A minibinder against the Thermoprotei protein UPF0179 ENM91_05870

A tyrosine in a surface loop was the most distinctive residue of the chosen site on the target, UPF0179 protein ENM91_05870 from Thermoprotei. Near it lay a β-strand rich in aromatic and aliphatic side chains and a loop bearing a proline and a tryptophan. All structures and binding effects described here were computed, so they are plausible estimates and not measurements.

Target sequence (possibly one domain of the protein): MEVIKTLVSKYVAKPGYRFVFSGELPECARCRFRSACVSKLKVGRVYEVVKVYGIVNRCPALGEVLTVDVELAKVEVALSAKSSIEGAITTYRHIACRTPCRYSELCRSPWITDGSKVKVLAVLGKLDCAAGKDVFKAVVVQA

Starting binder, 67 residues: QIKVPNRPMSLEEAKRVVKEAAEKAGLKDVKVERVMQGIAIISKDEVIPVQYYKGRIISNDPKLEVQ

Here is the predicted structure of the unmutated complex.
């Protein structure tokens, strides 16, 4: 898993902070840290802070920012039985369901876009789906 | 629990909505600031990150409930 050094606002510089990179801010065009910060990140990728350094810098958009290490986030999702193969690269598909339940954010992830390629890192077990669907909890990373 | 809507909104509306929700949940001296890819609720006692992606608020903290 590749570790990427970037900068985040002091307010969110904590291990476990997770974000979907949606592109540069307008202010990044004049920022001296652009190449060491946002240029390393890819739009639509979900990252998570894994280490925080004590180095403080200033961002024209965000004020004080800290140097951090991020990785592509490891995200729990629900996968169909067919897709639940450890080590495989598969396409993440939202699971169509009209029954509200506690697993809805696994079935319709807010982090992983429908149709995205993901690598299955682990299959954690079958979910007790209220609609009776044959779905498994898995840990994935964008591929 | 800070309860926020699961609907499209602008970033300016998202700031107003999360500030109001945090105040309703009892947080004191609330301000909302832009962070890396979203906003943060900053109160006297805590900082709660809030993702804003593709025009929607996304939960990034157990204290935040997206409805």
């Amino acid at each position: 898993m590749e570790v990427i050094k970037t900068l985040v606002s002091k307010y969110v510089a904590k291990p476990g902070y997770r974000f979907v990179f949606s592109g540069e801010l307008p202010e990044c065009a004049r920022c001296r840290f652009r190449s060491a910060c946002v240029s390393k990140l890819k739009v639509g990728r979900v990252y998570e802070v894994v280490k925080v350094y004590g180095i403080v810098n200033r961002c024209p958009a965000l004020g004080e920012v800290l140097t951090v290490d991020v990785e592509l986030a490891k995200v729990e999702v629900a996968l169909s039985a067919k897709s639940s193969i450890e080590g495989a690269i598969t396409t993440y598909r939202h699971i169509a369901c009209r029954t509200p339940c506690r697993y809805s954010e696994l079935c319709r992830s807010p982090w992983i876009t429908d149709g995205s390629k993901v690598k299955v890192l682990a299959v954690l077990g079958k979910l007790d789906c209220a609609a009776g669907k044959d779905v498994f909890k898995a840990v994935v990373v964008q591929a | 629990q800070i309860k926020v809507p699961n609907r499209p909104m602008s970033l300016e509306e998202a700031k107003r909505v999360v500030k109001e929700a945090a105040e309703k949940a009892g947080l004191k001296d609330v301000k909302v600031e832009r962070v890396m890819q979203g906003i943060a609720i900053i109160s006297k006692d805590e900082v709660i990150p809030v993702q804003y992606y593709k025009g929607r608020i996304i939960s990034n903290d157990p204290k935040l409930e997206v409805q």

In the starting model, binder residues Glu33, Val35, Ile42 and Val47 surrounded that tyrosine, target Tyr11. The binder's Pro49, Gln51 and Tyr53, on strand 4, ran along target residues Tyr17 to Ser22, while its Ile58 and Asn60 met target Pro110 and Trp111. At each step, a script made substitutions in the baseline, the best design up to that point, and the variant was compared with it.

Step 1. Arg16Lys/Leu64Ile improved predicted binding and became the baseline. Neither position, in helix 1 and strand 6 of the binder, touched the target steadily before or after. Elsewhere, the binder's loop residue Met36 left target Phe19 and settled against Leu25, Val38 and Leu62, a hydrophobic patch suited to methionine. Any benefit was presumably indirect and could not be assigned to either substitution.

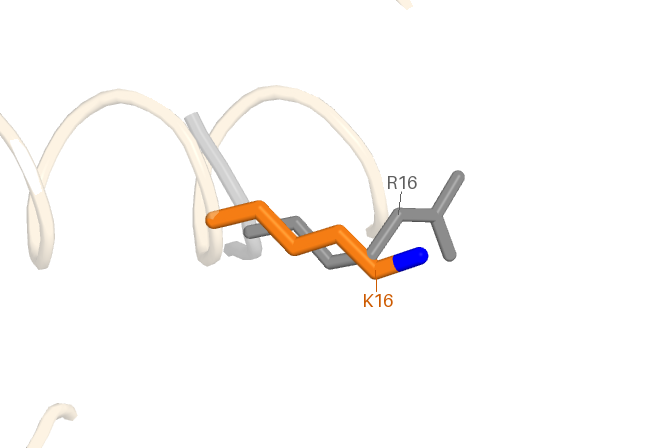
Arg16Lys, with no target residue near enough to draw; close-ups show the old side chain in gray, the new one in orange and target residues in blue. The close-ups each come from a single predicted structure, whose polar contacts are dashed; the discussion ignores those that don't recur across predictions.

Step 2. Lys31Val/Gln51Asp was predicted to be very harmful and was discarded. Binder position 31, in strand 2, made no steady contact in either form. Gln51 had packed on target Phe19 and Trp111 and hydrogen-bonded to the backbone of Val20. Aspartate kept that bond and Phe19 but lost Trp111, and binder Met36 left its new patch. A short, charged side chain may suit these aromatic surroundings poorly, although a contribution from Lys31Val could not be excluded.

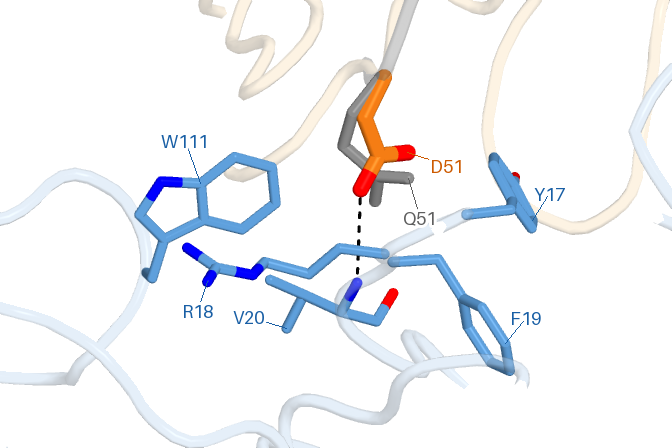
Gln51Asp with target Tyr17, Arg18, Phe19, Val20 and Trp111.

Step 3. Gln51Leu made the design less likely to bind, by the model, and was not kept. Leucine packed on target Val20 and Trp111, but it gave up Phe19 and, having no polar group, the bond to the target backbone. Binder Met36 again moved off its patch. This single substitution suggested that hydrophobic packing alone could not replace glutamine, whose amide can pair with the exposed edge of a strand.

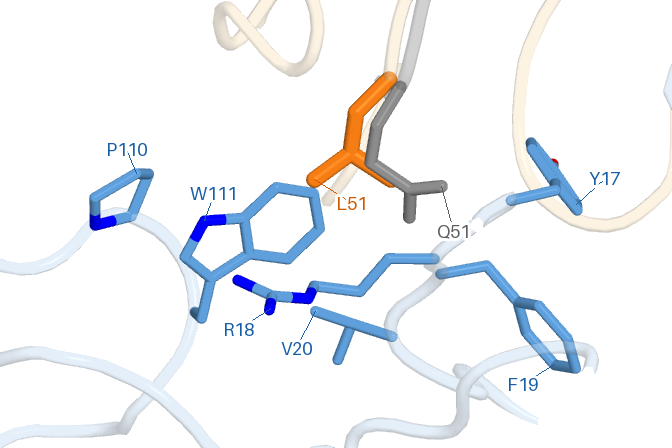
Gln51Leu with target Tyr17 to Val20, Pro110 and Trp111.

Step 4. For Ala40Leu/Tyr53Asn, the predicted effect was strongly negative, and the baseline stood. Ala40, in binder strand 3, had rested against target Tyr11, and binder Tyr53 had covered target Val20 and Ser22. The variant could not be placed reliably on the target, so its contacts were unknown. Crowding near the target tyrosine and loss of the binder's aromatic ring were both possible causes.

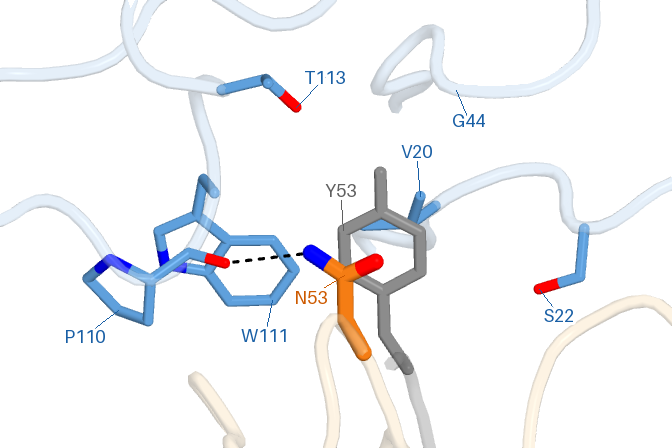
Tyr53Asn with target residues including Val20, Ser22, Pro110 and Trp111.

Step 5. Arg34Lys/Gln51Lys greatly reduced predicted binding and was dropped. At position 34, in binder strand 2, both side chains only grazed the target near Leu62. Lys51 lost the glutamine's packing and backbone bond and merely brushed target Ser22. The binder shifted, its Ala40 and Val47 leaving target Tyr11, and the bond from its Val47 backbone to target Lys14 broke. Position 51 seemed the likelier cause, since it had more to lose.

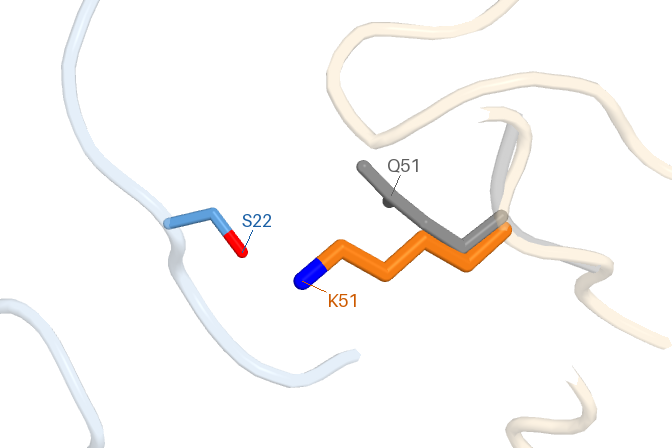
Gln51Lys near target Ser22, with the old binder laid onto the new pose.

Step 6. The predicted effect of Ala40Asp/Gln51His was negative, so neither was retained. Binder Asp40 lost the alanine's contact with target Tyr11 and only skimmed Val12, a nonpolar neighbor with little to offer a carboxylate. Binder His51 preserved the bond to the target's Val20 backbone and the packing on Phe19, but not on Trp111. Either loss could have mattered.

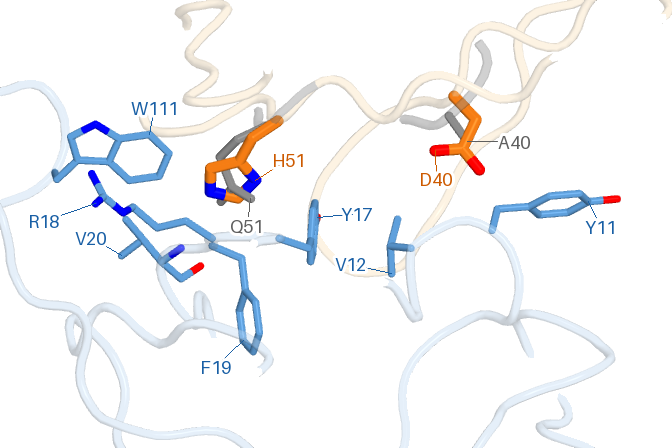
Gln51His and Ala40Asp with target Tyr11, Val12, Tyr17 to Val20 and Trp111.

Step 7. With Arg34His/Ile42Lys, the design was less likely to bind, by the model, and the baseline was unchanged. Binder His34 packed on target Leu25, which arginine had scarcely reached. Lys42, in strand 3, kept the isoleucine's packing on target Tyr11 and added a hydrogen bond to it, and binder Asp61 formed a salt bridge with target Lys14. However, binder Ala40 lost target Tyr11, and binder Gln51 traded Trp111 for Val20. The new polar contacts, costly to strip of water, may not have compensated.

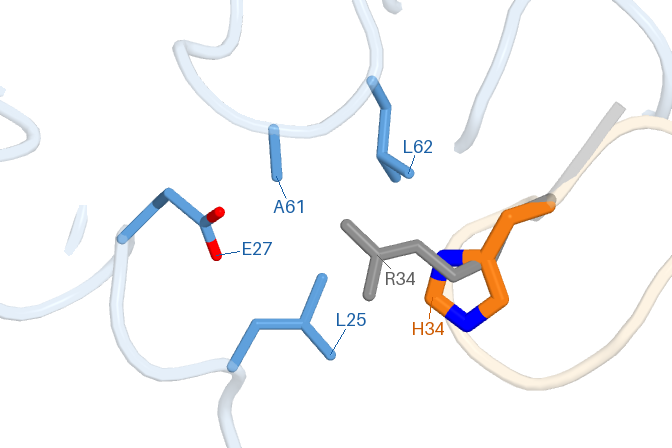
Arg34His with target Leu25, Glu27, Ala61 and Leu62.

Step 8. Arg34Gly was predicted to be helpful and was carried forward. The arginine had formed a salt bridge with target Glu27 in the starting model, but in the baseline it only brushed Leu25 and Leu62. Glycine kept a marginal contact with target Leu62, and binder Gln51 moved from target Phe19 to Arg18, now bonding to that residue's backbone. Removing a long, charged side chain that did little at the interface may have let the binder seat better.

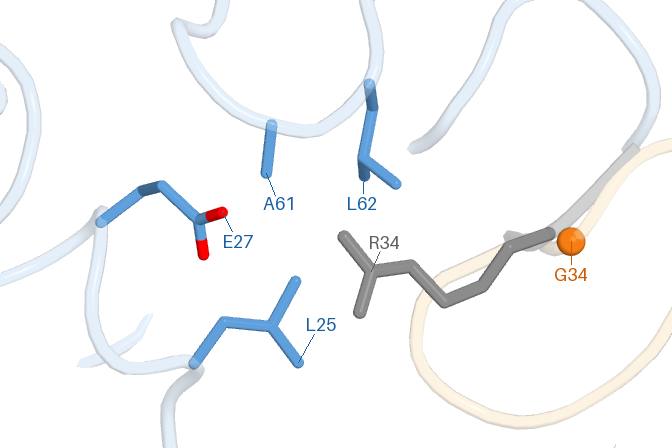
Arg34Gly with target Leu25, Glu27, Ala61 and Leu62.

Step 9. Predicted binding was reduced by Val35Ala/Tyr52Phe, which was set aside. Val35, in binder strand 2, had packed on target Ser9 and Val12, whereas alanine only grazed these and Leu62. Binder position 52 had no steady contact in either form, but its neighbor Gln51 lost the bond to the target's Arg18 backbone and bonded to Tyr17 instead. Looser packing or the disturbed glutamine may have been responsible in this background.

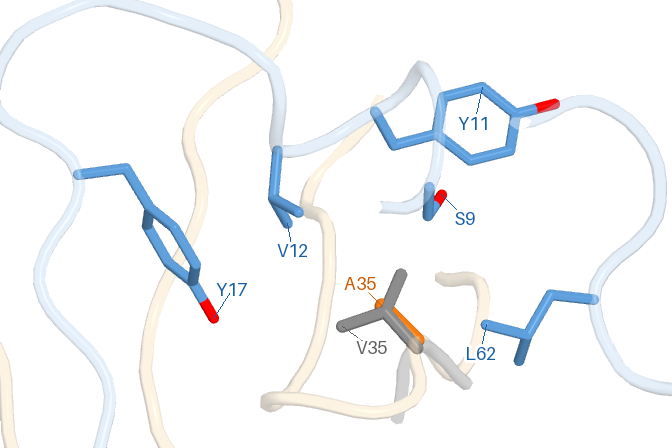
Val35Ala with target Ser9, Tyr11, Val12, Tyr17 and Leu62.

Step 10. Pro49Phe/Gln51Arg made binding much less likely, by the model, and was rejected. Binder Pro49 had nestled among target Val12, Lys14 and Tyr17, while Gln51 had packed on Tyr17, Arg18 and Trp111 and bonded to the Arg18 backbone. No dependable arrangement emerged for the variant. The larger side chains may not have fitted the center of the interface, and one would have brought positive charge close to target Arg18.

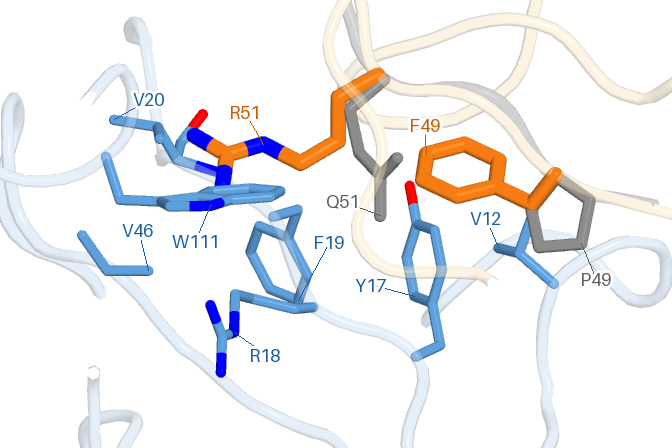
Gln51Arg and Pro49Phe laid onto the earlier design's pose, with target residues including Val12, Tyr17 to Val20 and Trp111.

Step 11. Tyr53His had a strongly negative predicted effect and was not adopted. Histidine still packed on target Val20 and added a hydrogen bond to Ser22, while binder Gln37 gained one to the backbone of target Gly23. These contacts did not explain the result. Together with the asparagine of step 4, it suggested that the position preferred a large aromatic ring to a smaller, more polar group.

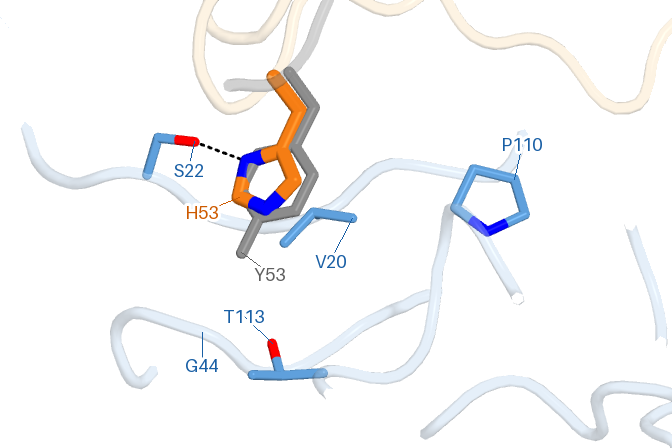
Tyr53His with target residues including Val20, Ser22 and Pro110.

Step 12. Glu33Thr/Ala40Tyr/Gln51Asn sharply reduced predicted binding, and the baseline remained. Binder Thr33 lost the glutamate's packing on target Tyr11. Binder Tyr40 spread over target Ser9, Tyr11 and Val12, while binder Val35 lost Ser9 and Val12. Asn51 bonded to the target backbone at Arg18 and Val20 and packed on Phe19 and Trp111, but the binder as a whole shifted. The new ring may have displaced its neighbors, though the three effects could not be separated.

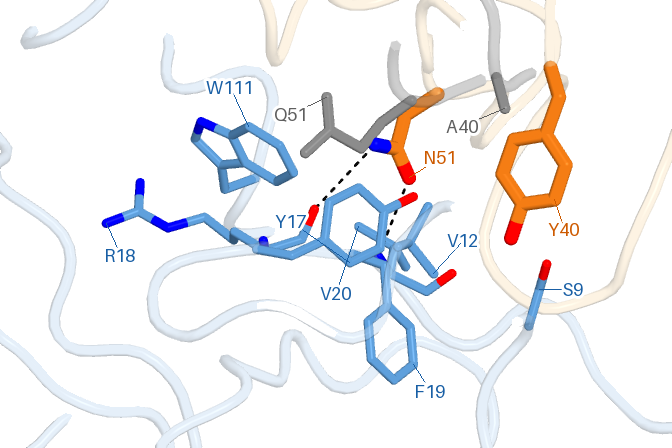
Gln51Asn and Ala40Tyr with target Ser9, Val12, Tyr17 to Val20 and Trp111.

Step 13. Gln51Tyr/Ile58Leu/Asn60Asp was predicted to be severely harmful and went no further. Ile58, in binder strand 5, had packed on target Pro110 and Trp111. Asn60, in a binder loop, had packed on target Arg18 and Trp111 and bonded to the Gly16 backbone. The variant bound in another orientation in the model, with none of the three new residues in steady contact. Aspartate lacks the amide that can donate a bond to backbone oxygen, and tyrosine may have been too bulky, but neither was tested alone.

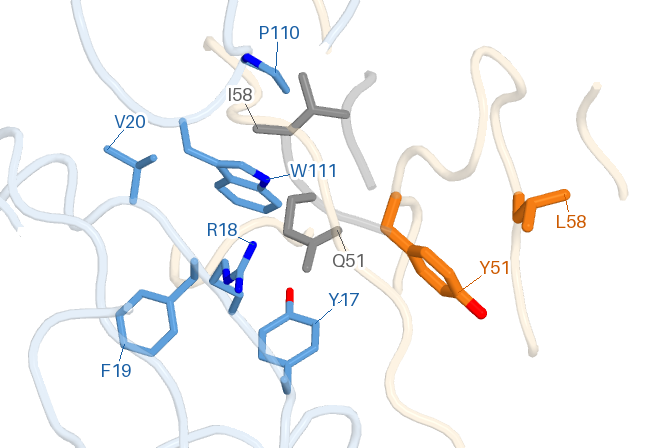
Gln51Tyr and Ile58Leu with target Tyr17 to Val20, Pro110 and Trp111.

Step 14. Ala40Tyr/Val47Ser lowered predicted binding and was discarded. Ser47, in binder strand 4, kept both the packing on target Tyr11 and the bond to Lys14, which came from the binder's backbone and so needed no particular side chain. As in step 12, Tyr40 covered target Ser9, Tyr11 and Val12, and binder Val35 lost Ser9 and Val12. Binder Glu33 also left Tyr11. The recurrence suggested that the ring displaced existing packing instead of adding to it.

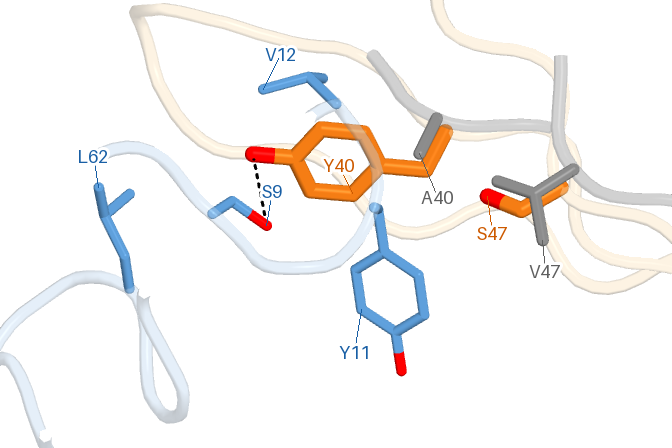
Ala40Tyr and Val47Ser with target Ser9, Tyr11, Val12 and Leu62.

Step 15. For Met36Gly, the predicted effect was negative, and methionine stayed in the baseline. It had packed on target Leu25, Val38 and Leu62, whereas glycine hardly reached Leu62. The adjacent binder Gln37 lost target Phe21 and its bond to the Ser22 backbone. With the rest of the binder unchanged, nothing appeared to make up for the vacated hydrophobic patch.

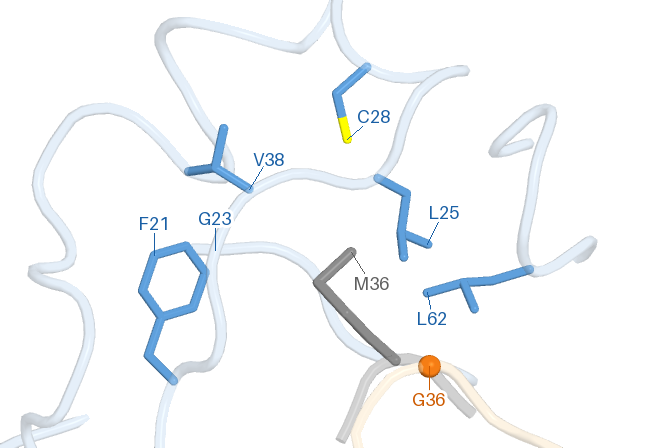
Met36Gly with target residues including Phe21, Leu25, Val38 and Leu62.

Step 16. Val4Ile/Val35Ala/Met36Gly greatly improved predicted binding and became the baseline. Position 4, in binder strand 1, had no steady contact in either form. Gly36 again gave up the methionine's patch, and binder Gln37 lost target Phe19, Phe21 and the Ser22 backbone. This time, however, Ala35 packed on target Tyr11 and Leu62, in place of the valine's Ser9 and Val12, and binder Gln51 regained target Phe19 and the bond to the Val20 backbone. Trimming both positions beside Gly34 may have let this segment settle in a way that neither change allowed in steps 9 and 15. An indirect contribution from Val4Ile also remained possible.

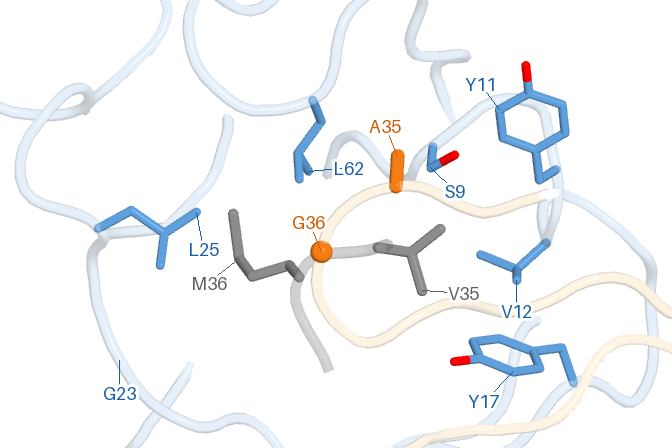
Val35Ala and Met36Gly with target residues including Ser9, Tyr11, Val12, Leu25 and Leu62.

The design from step 16 was the best overall, with a confidently modelled interface and much better predicted binding than the start. It carried Val4Ile/Arg16Lys/Arg34Gly/Val35Ala/Met36Gly/Leu64Ile.

Final binder: QIKIPNRPMSLEEAKKVVKEAAEKAGLKDVKVEGAGQGIAIISKDEVIPVQYYKGRIISNDPKIEVQ

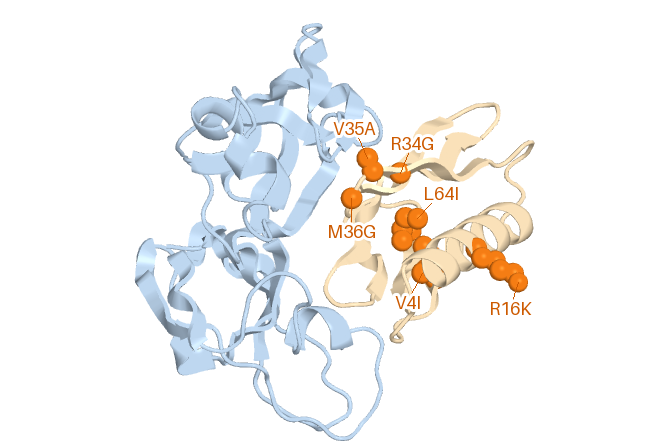
The whole final complex, with the target in pale blue, the binder in pale orange and side chains that differ from the start as orange spheres.

The predictions favored a binder that followed the target strand from Gly16 to Val20 with neutral amides able to bond to its backbone. Binder Gln51 served target Phe19 and Val20, and Asn60 served Gly16 and Arg18. Every variant that replaced Gln51 fared worse, even those that kept a backbone bond, although only leucine was tested alone. Around these amides, the favored binder residues were a large aromatic Tyr53 on target Val20, a compact Pro49 among Val12, Lys14 and Tyr17, and a hydrophobic Ile58 on Pro110 and Trp111. Binder Gln37 bonded to target Ser22, and the Val47 backbone to target Lys14.

At target Tyr11, the predictions favored the small binder residues Ala35 and Ala40 alongside Glu33, with glycine at positions 34 and 36. The changes at 35 and 36 were favored only in combination, in a variant that also carried Val4Ile. The predictions argued against bulk or charge at binder position 40, though this was never isolated, against replacing Gln51, and against a smaller polar residue at position 53. They also gave no reason to add hydrogen bonds at the cost of packing already in place.